# A nanobody at the nucleotide site of an adenylyltransferase

A nucleotide-binding cleft asks a binder to satisfy several kinds of chemistry in little space. In this probable nicotinate-nucleotide adenylyltransferase from Actinomycetota, hydrophobic strands lie beside histidines, hydroxyls and exposed backbone, and the rim carries both acids and arginines. Any polar group that the binder buries needs a partner to replace the water it loses.

Target sequence: MHIDKNLTRIGIFGGTFDPIHVGHLVAAVNAKAQARLDKVLMVVANVPWQKEGTRALTEATTRYEIVKAAIAGVEGLEASDMEIRRGGQSYTIDTVREVARQYPNSELFLVVGADAAGGLDTWERSETLSEMVSLIIVNRPGTRIDASIKRYWRTDFVEIPALDVSSTDIRARVRDGRPLDFLLSRETIDYIARSGIYRNS

Starting nanobody (VHH): EVQLVESGGGVVQPGRSLRLSCAASGFTVSDYDMHWVRQAPGKGLEWIGNIGIDDYTEYNPSLKSLVTISRDDSTNTLYLQMNSLRAEDTAIYYCARETLFMEGSFYWGKGTLVTVSS

Structure prediction before any mutation:
Amino acid sequence: MHIDKNLTRIGIFGGTFDPIHVGHLVAAVNAKAQARLDKVLMVVANVPWQKEGTRALTEATTRYEIVKAAIAGVEGLEASDMEIRRGGQSYTIDTVREVARQYPNSELFLVVGADAAGGLDTWERSETLSEMVSLIIVNRPGTRIDASIKRYWRTDFVEIPALDVSSTDIRARVRDGRPLDFLLSRETIDYIARSGIYRNS
Amino acid sequence: EVQLVESGGGVVQPGRSLRLSCAASGFTVSDYDMHWVRQAPGKGLEWIGNIGIDDYTEYNPSLKSLVTISRDDSTNTLYLQMNSLRAEDTAIYYCARETLFMEGSFYWGKGTLVTVSS
Repeated sequence: MHIDKNLTRIGIFGGTFDPIHVGHLVAAVNAKAQARLDKVLMVVANVPWQKEGTRALTEATTRYEIVKAAIAGVEGLEASDMEIRRGGQSYTIDTVREVARQYPNSELFLVVGADAAGGLDTWERSETLSEMVSLIIVNRPGTRIDASIKRYWRTDFVEIPALDVSSTDIRARVRDGRPLDFLLSRETIDYIARSGIYRNS
Repeated sequence: EVQLVESGGGVVQPGRSLRLSCAASGFTVSDYDMHWVRQAPGKGLEWIGNIGIDDYTEYNPSLKSLVTISRDDSTNTLYLQMNSLRAEDTAIYYCARETLFMEGSFYWGKGTLVTVSS
């Protein structure tokens, strides 16, 4: 029997996803393809100021269900509610540790946007984190990346078309009736329509 | 280097208005979703609102009639206008930048204390 020593390559893509939109989807599928990942976990953030009755932010479980619907049928993308189940403030190091336990024979990659990469050394336990994961930096043309990041992190770069889409602007479009087609998946549009979320500011 | 510096806090009497400023450096405020968040003594964080790239604002429903978020691109500054202040508005007020492309990461300011007291 031949022992296979190839490690499974798993991307960790964290986000608030309120809602997930074309920017997230394009980043995830291109990170998967260009970095040759076997799986990308779309990890839905548990935002610390999200509390019942005091927040405009969509409930964490609703955001998770929308992500699941949006990526359904997309090979290699999987939604995760692990930060929601853990509760409280989530740190990337805790998420990475949990993924490592679930996939002990894997190489882990943290998928981040270029604009977040400049602050990585301020993240909780960032030195330990750099030992546990390689970075996939998703970059748009014209965004500068500090070359010093390569001194401390194993890094791959993934370039995508410039997409200037944010969840805030999506929610505004729902409220004022502007089109959502091709900014969101059909599944996300349908969920919003059925549930009526985002219609009140 | 990304920096956010809040100012305009202090002691204010109930019923008065106050405008807080958040001076940004190392990035352009109009390129990002910007937020205001506060923390009352002994309480958790409370989201106040945000302003998006196309200047659309969102507010915590419980504060919507009392606050206005704006920005001035020429000075790279975010503002929070608060009206009809009450004792429960006593808090440390923070501005925060949400990452543009893959939302979910925030850069926080140092905060400015507002005390509403007779």

Numbering is sequential along each chain and follows no antibody scheme. Every structure, gain, loss and tie described here is a computational estimate, not a measurement. Each candidate is made from, and compared with, the best design so far, called the parent.

## The edge of CDR2 and CDR3 in the cleft

Tyr59→Phe, in the binder's CDR2, leaves predicted binding essentially unchanged. Neither ring makes a lasting contact with the target, so the hydroxyl appears to have no job at the interface. The starting design remains the parent.

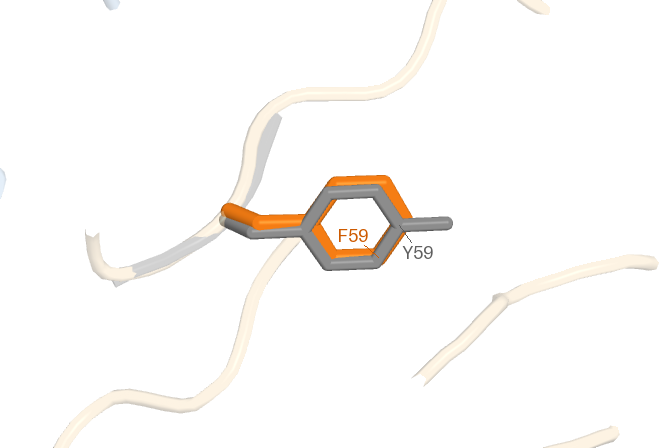
Tyr59→Phe, with the old side chain gray and the new one orange; target residues, blue in close-ups, are too distant to appear here. Each close-up shows one of several predicted models, with close polar atoms joined by dashes; only those that persist from model to model count as bonds in the text.

Gly104→His in CDR3 is predicted to be harmless, though it brings no clear gain. Glycine only brushes target Thr16, whereas histidine rests against target Gly14 and Ala45. There seems to be room for a side chain but little reward for filling it, and glycine stays.

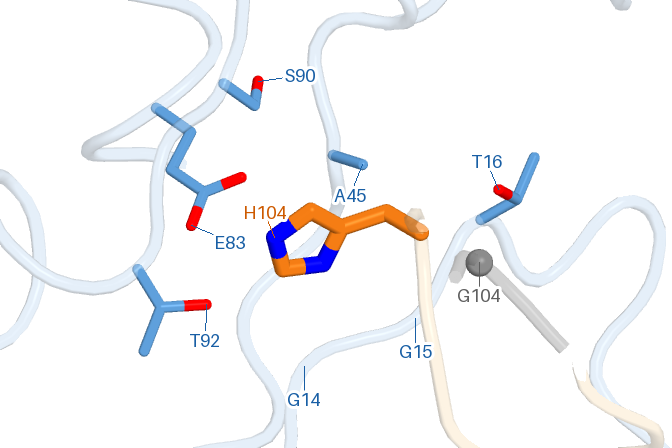
Gly104→His among target residues including Gly14, Thr16 and Ala45.

With Met102→Glu, also in CDR3, predicted binding is improved. Methionine lies against the hydrophobic target residues Phe13, Val111 and Val112. Glutamate instead hydrogen-bonds to target His21, His24 and Ser167, and its backbone pairs with that of Thr16. Such a cluster of donors plausibly compensates a carboxylate for leaving water. Binder Arg97 also gains a salt bridge to target Asp115. This candidate becomes the parent.

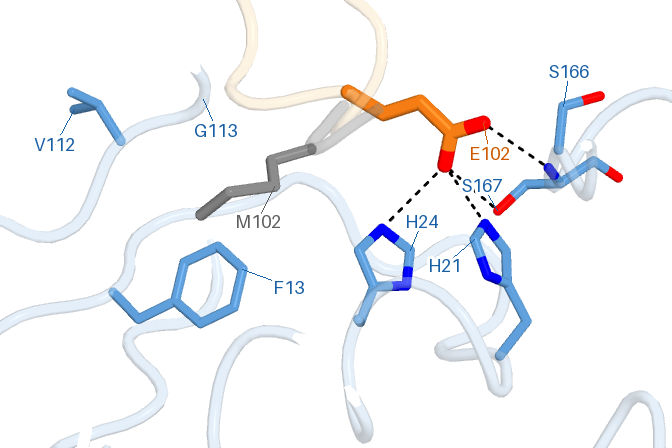
Met102→Glu with target Phe13, His21, His24, Val112 and Ser167.

## The hydrophobic pocket and its rim

Combining Ile53→Asn in CDR2 with Phe101→His in CDR3 greatly reduces predicted binding. In the parent, Ile53 only grazes the target, while Phe101 occupies a pocket formed by target Gly23, Ala27, Gly113, Val138 and Ile160. A polar ring probably suits that pocket poorly. However, the candidate cannot be placed reliably on the target, and the two substitutions cannot be judged separately.

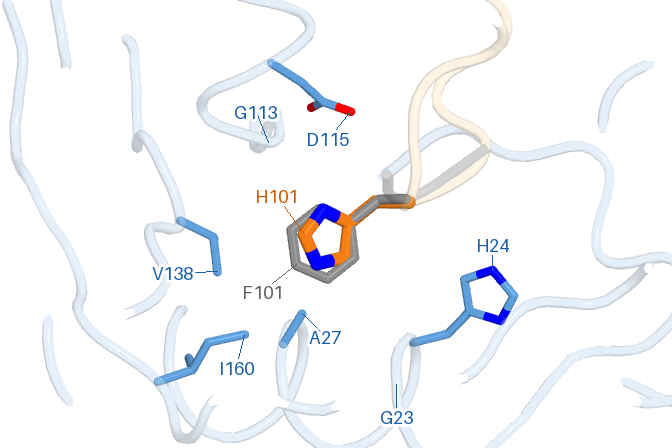
Phe101→His with target Gly23, Ala27, Gly113, Val138 and Ile160.

Gly52→Lys in CDR2 together with Leu100→Trp in CDR3 is predicted to be very harmful. Gly52 sits just within reach of target Thr168 and Asp169, and Leu100 leans on target Asp115 while hydrogen-bonding to it through the backbone. Both replacements add bulk, so crowding is plausible, but there is no dependable model of this complex to locate the problem.

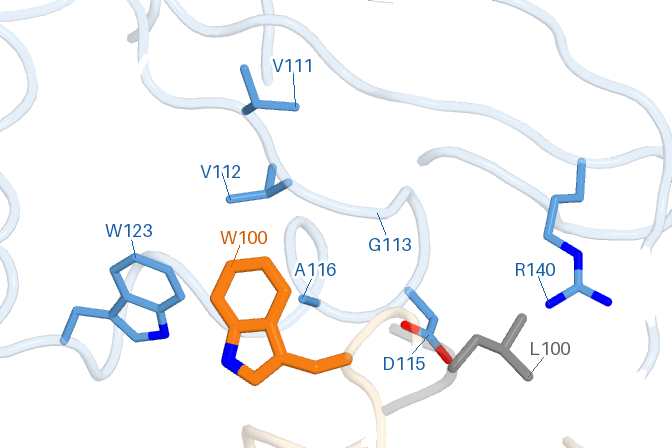
Leu100→Trp laid onto the parent's pose, near target Asp115, Ala116, Trp123 and Arg140.

Leu100→Arg on its own reduces predicted binding. Arginine keeps the backbone bond to target Asp115 and forms a salt bridge with target Asp164, but it also brings positive charge close to target Arg140. Binder Arg97 loses its bridge to Asp115 as well. On this mixed rim, the new ion pair may not repay those costs.

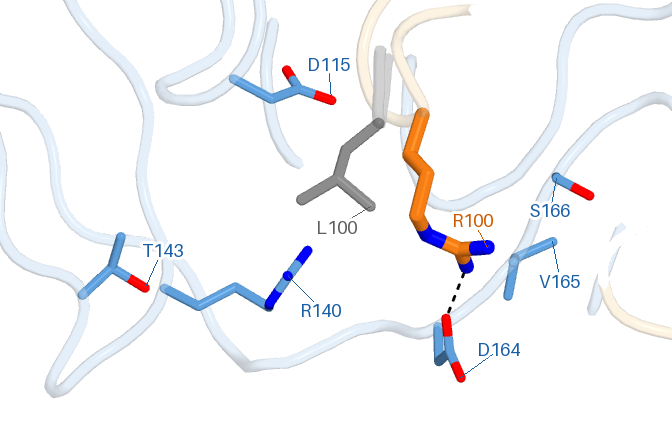
Leu100→Arg with target Asp115, Arg140 and Asp164.

Predicted binding is about unchanged by Phe101→Leu. Leucine retains target Ala27, Gly113 and Val138 and the backbone bond to His24, giving up Gly23 and Ile160 while reaching Phe13. The pocket therefore seems not to require an aromatic ring. The parent keeps phenylalanine.

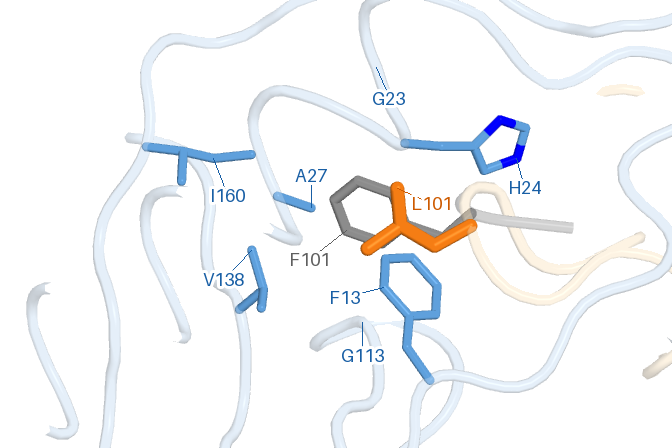
Phe101→Leu with target Phe13, His24, Ala27, Val138 and Ile160.

## Charged positions across the three loops

Asp55→Gly in CDR2 is predicted to be helpful. Aspartate has no stable target contact, and glycine only skims target Asp169, so direct contacts explain little. Removing a negative charge near an acidic patch may help, as may letting the loop turn more freely. Elsewhere, the backbone of binder Asp31 gains a hydrogen bond to target Arg140, while binder Arg97 loses its salt bridge. Gly55 joins Glu102 in the new parent.

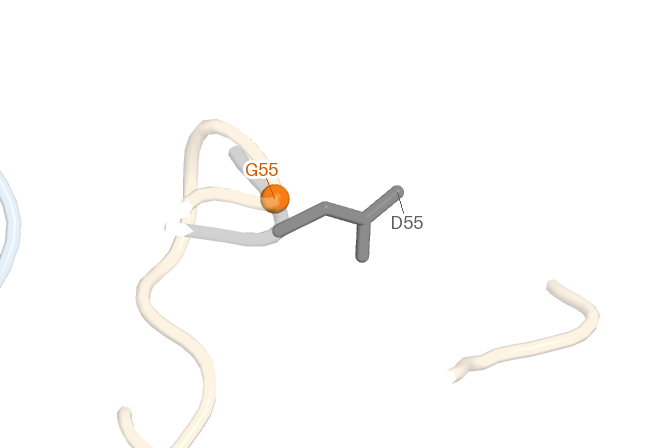
Asp55→Gly, with no target residue near enough to draw.

Glu102→Met, restoring the starting CDR3 residue, sharply reduces predicted binding. In the current parent, glutamate is modelled differently than before: it still pairs with the backbone of target Thr16, but now touches Val112 and hydrogen-bonds to the backbone of Gly113, close to the like charge of Asp115. Methionine merely grazes target Gly14 and Gly15, and binder Glu103 loses its bond to target His24. Glutamate is thus favored in both backgrounds, perhaps because it helps seat the loop, although its exact partners are uncertain.

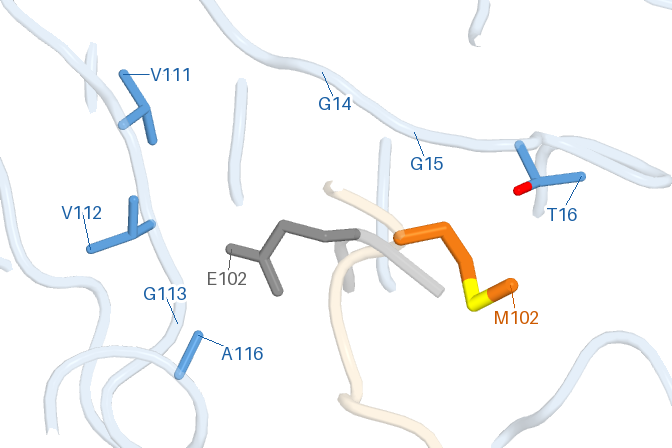
Glu102→Met with target Gly14, Gly15, Thr16, Val112 and Gly113.

The candidate carrying Tyr32→Lys in CDR1 and Glu98→Ser in CDR3 shows reduced predicted binding. Lysine replaces tyrosine's packing against target Asp115 with a salt bridge, but lies near target Arg140. Serine loses the glancing contact that Glu98 makes with Asp115, and the whole binder shifts. The charge conflict resembles that of Arg100, though either substitution could be responsible here.

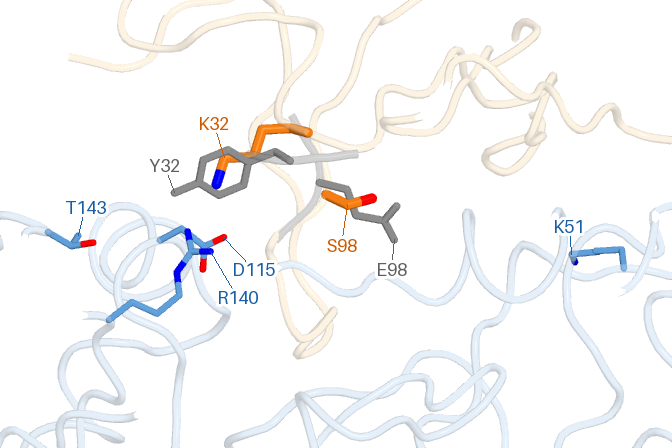
Tyr32→Lys and Glu98→Ser with target Lys51, Asp115, Arg140 and Thr143.

## The target segment from Asp164 to Asp169

Asp33→His in CDR1 is predicted to be strongly harmful. Aspartate hydrogen-bonds to target Ser166 and Thr168, a pairing well suited to a compact carboxylate. Histidine yields no trustworthy bound arrangement, and its larger ring presumably cannot reproduce those bonds.

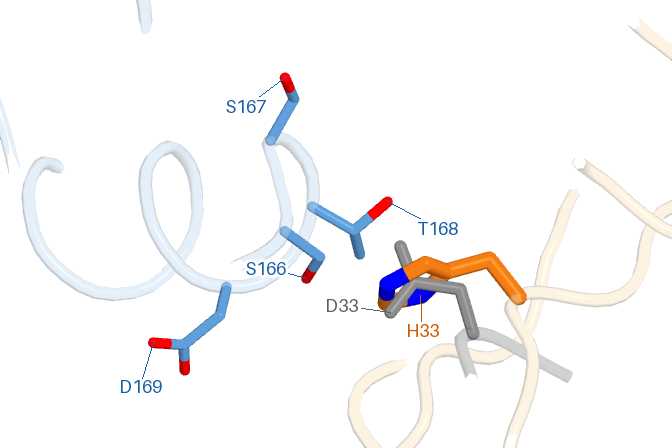
Asp33→His beside target Ser166, Ser167, Thr168 and Asp169.

Ile51→Val and Asp54→Gln, made together in CDR2, improve predicted binding. Either residue at position 51 makes only faint contact with target Thr168. Glutamine preserves aspartate's packing and backbone bond with target Asp169, removes the like-charge pairing, and adds a hydrogen bond to the backbone of target Asp164. That is a plausible source of the gain, but neither substitution is tested alone. Binder Glu58 loses its salt bridge to target Arg175. Both substitutions pass into the parent.

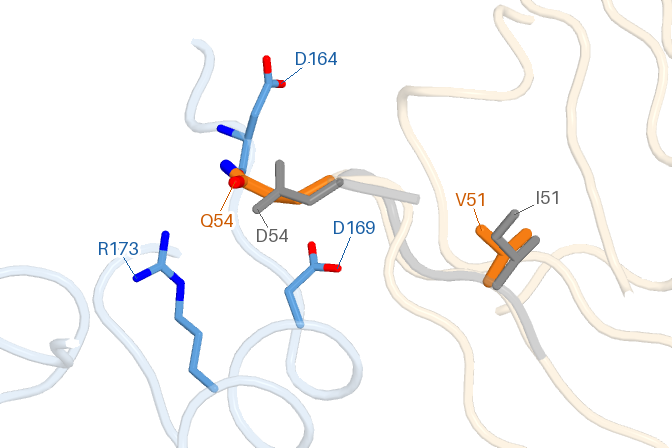
Asp54→Gln and Ile51→Val with target Asp164, Asp169 and Arg173.

## The pocket and the surface around target Thr168

Predicted binding is reduced by Phe101→Ile in CDR3. Isoleucine still meets target Phe13, Gly113 and Val138, but loses Gly23, Ala27, Ile160 and the backbone bond to His24. Binder Glu102 also loses its backbone pairing with target Thr16. Since leucine is tolerated in an earlier parent, shape is the likely issue: branching next to the backbone may limit reach and disturb the loop.

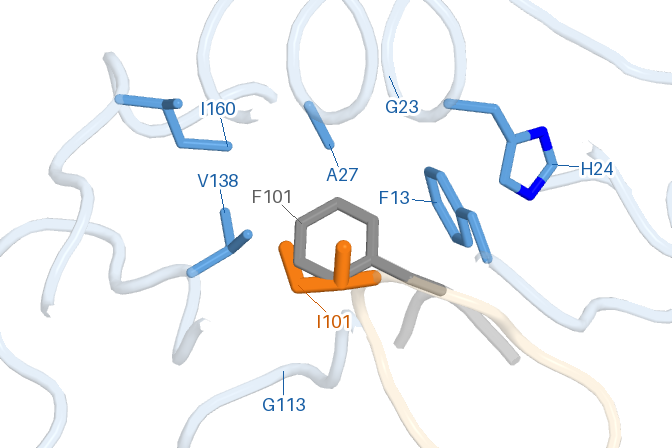
Phe101→Ile with target Phe13, His24, Ala27, Gly113 and Val138.

For Asp33→Tyr in CDR1, predicted binding is much reduced. The substitution removes the carboxylate that links target Ser166 and Thr168, and no reliable complex emerges. Tyrosine, like histidine, can form hydrogen bonds, so this position appears to need small size, negative charge or both.

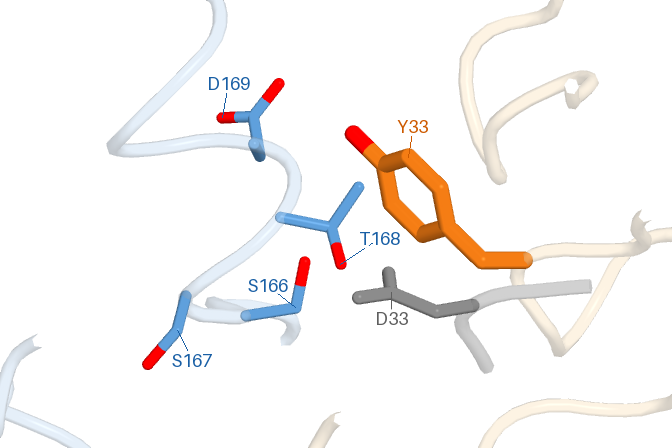
Asp33→Tyr beside target Ser166, Ser167, Thr168 and Asp169.

Pairing Gly52→Arg in CDR2 with Phe101→Trp in CDR3 is predicted to be severely harmful. Glycine lies at the edge of contact with target Ser166, Thr168 and Asp169, and phenylalanine already spans the pocket from target Phe13 to Ile160. Either larger residue might overfill its space, but the candidate's placement is too uncertain to tell.

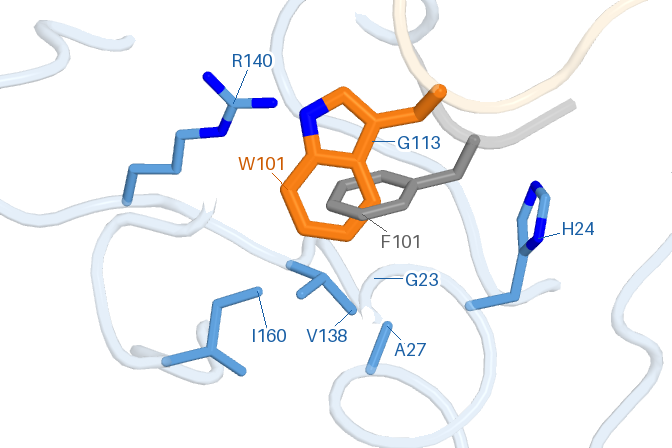
Phe101→Trp with target Gly23, His24, Ala27, Val138 and Ile160.

Asn50→Glu in CDR2 leaves predicted binding reduced. Glutamate maintains asparagine's hydrogen bond and packing with target Thr168 and adds salt bridges to target Arg55 and Arg171. Meanwhile, binder Glu58 loses its packing against Thr168 and Arg171. The contacts do not fully explain the loss; burying another acid near Glu58 may cost more than the bridges return. Asparagine stays.

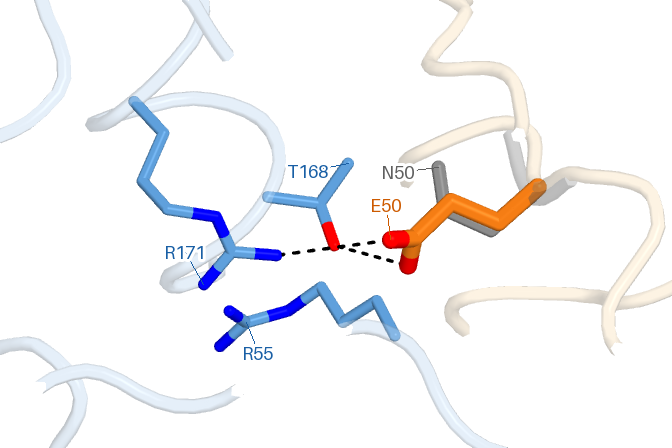
Asn50→Glu with target Arg55, Thr168 and Arg171.

## The whole interface

The best design carries Ile51→Val, Asp54→Gln, Asp55→Gly and Met102→Glu. Its predicted binding is greatly improved over the start, and its interface is modelled with confidence.

Final sequence: EVQLVESGGGVVQPGRSLRLSCAASGFTVSDYDMHWVRQAPGKGLEWIGNVGIQGYTEYNPSLKSLVTISRDDSTNTLYLQMNSLRAEDTAIYYCARETLFEEGSFYWGKGTLVTVSS

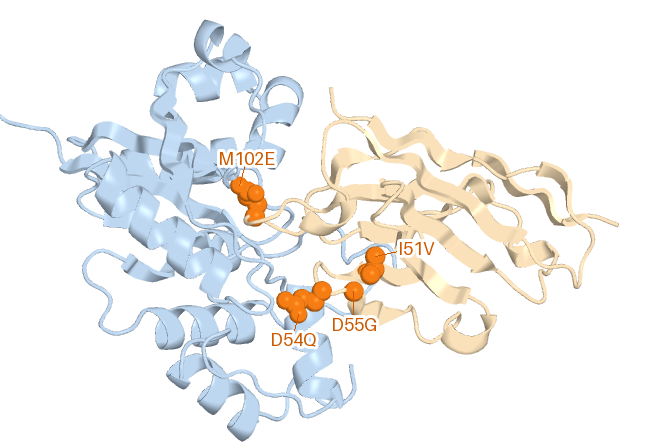
The final complex, with the target pale blue, the binder pale orange and side chains that differ from the start as orange spheres.

In the cleft, the predictions favor a CDR3 that sets a hydrophobic side chain next to an acid. Binder position 101 suits phenylalanine or leucine better than isoleucine, and position 102 prefers glutamate to methionine. Binder Glu103 bonds to target His24 and Ser167, and binder Val37 and Phe106 cover target Trp49, although these positions are untested.

Along target residues 164 to 169, the predictions favor compact polar partners, namely binder Asp33 and Asn50. They also favor a less acidic CDR2, with Gly55 and with Gln54 accompanied by Val51. Keeping Gly52 is prudent, though its replacements appear only in paired substitutions.

The predictions argue against rings at binder position 33, arginine at 100 and glutamate at 50. A new salt bridge is not sufficient reason for a substitution on this target, where a charge that finds a partner often finds a like charge nearby too.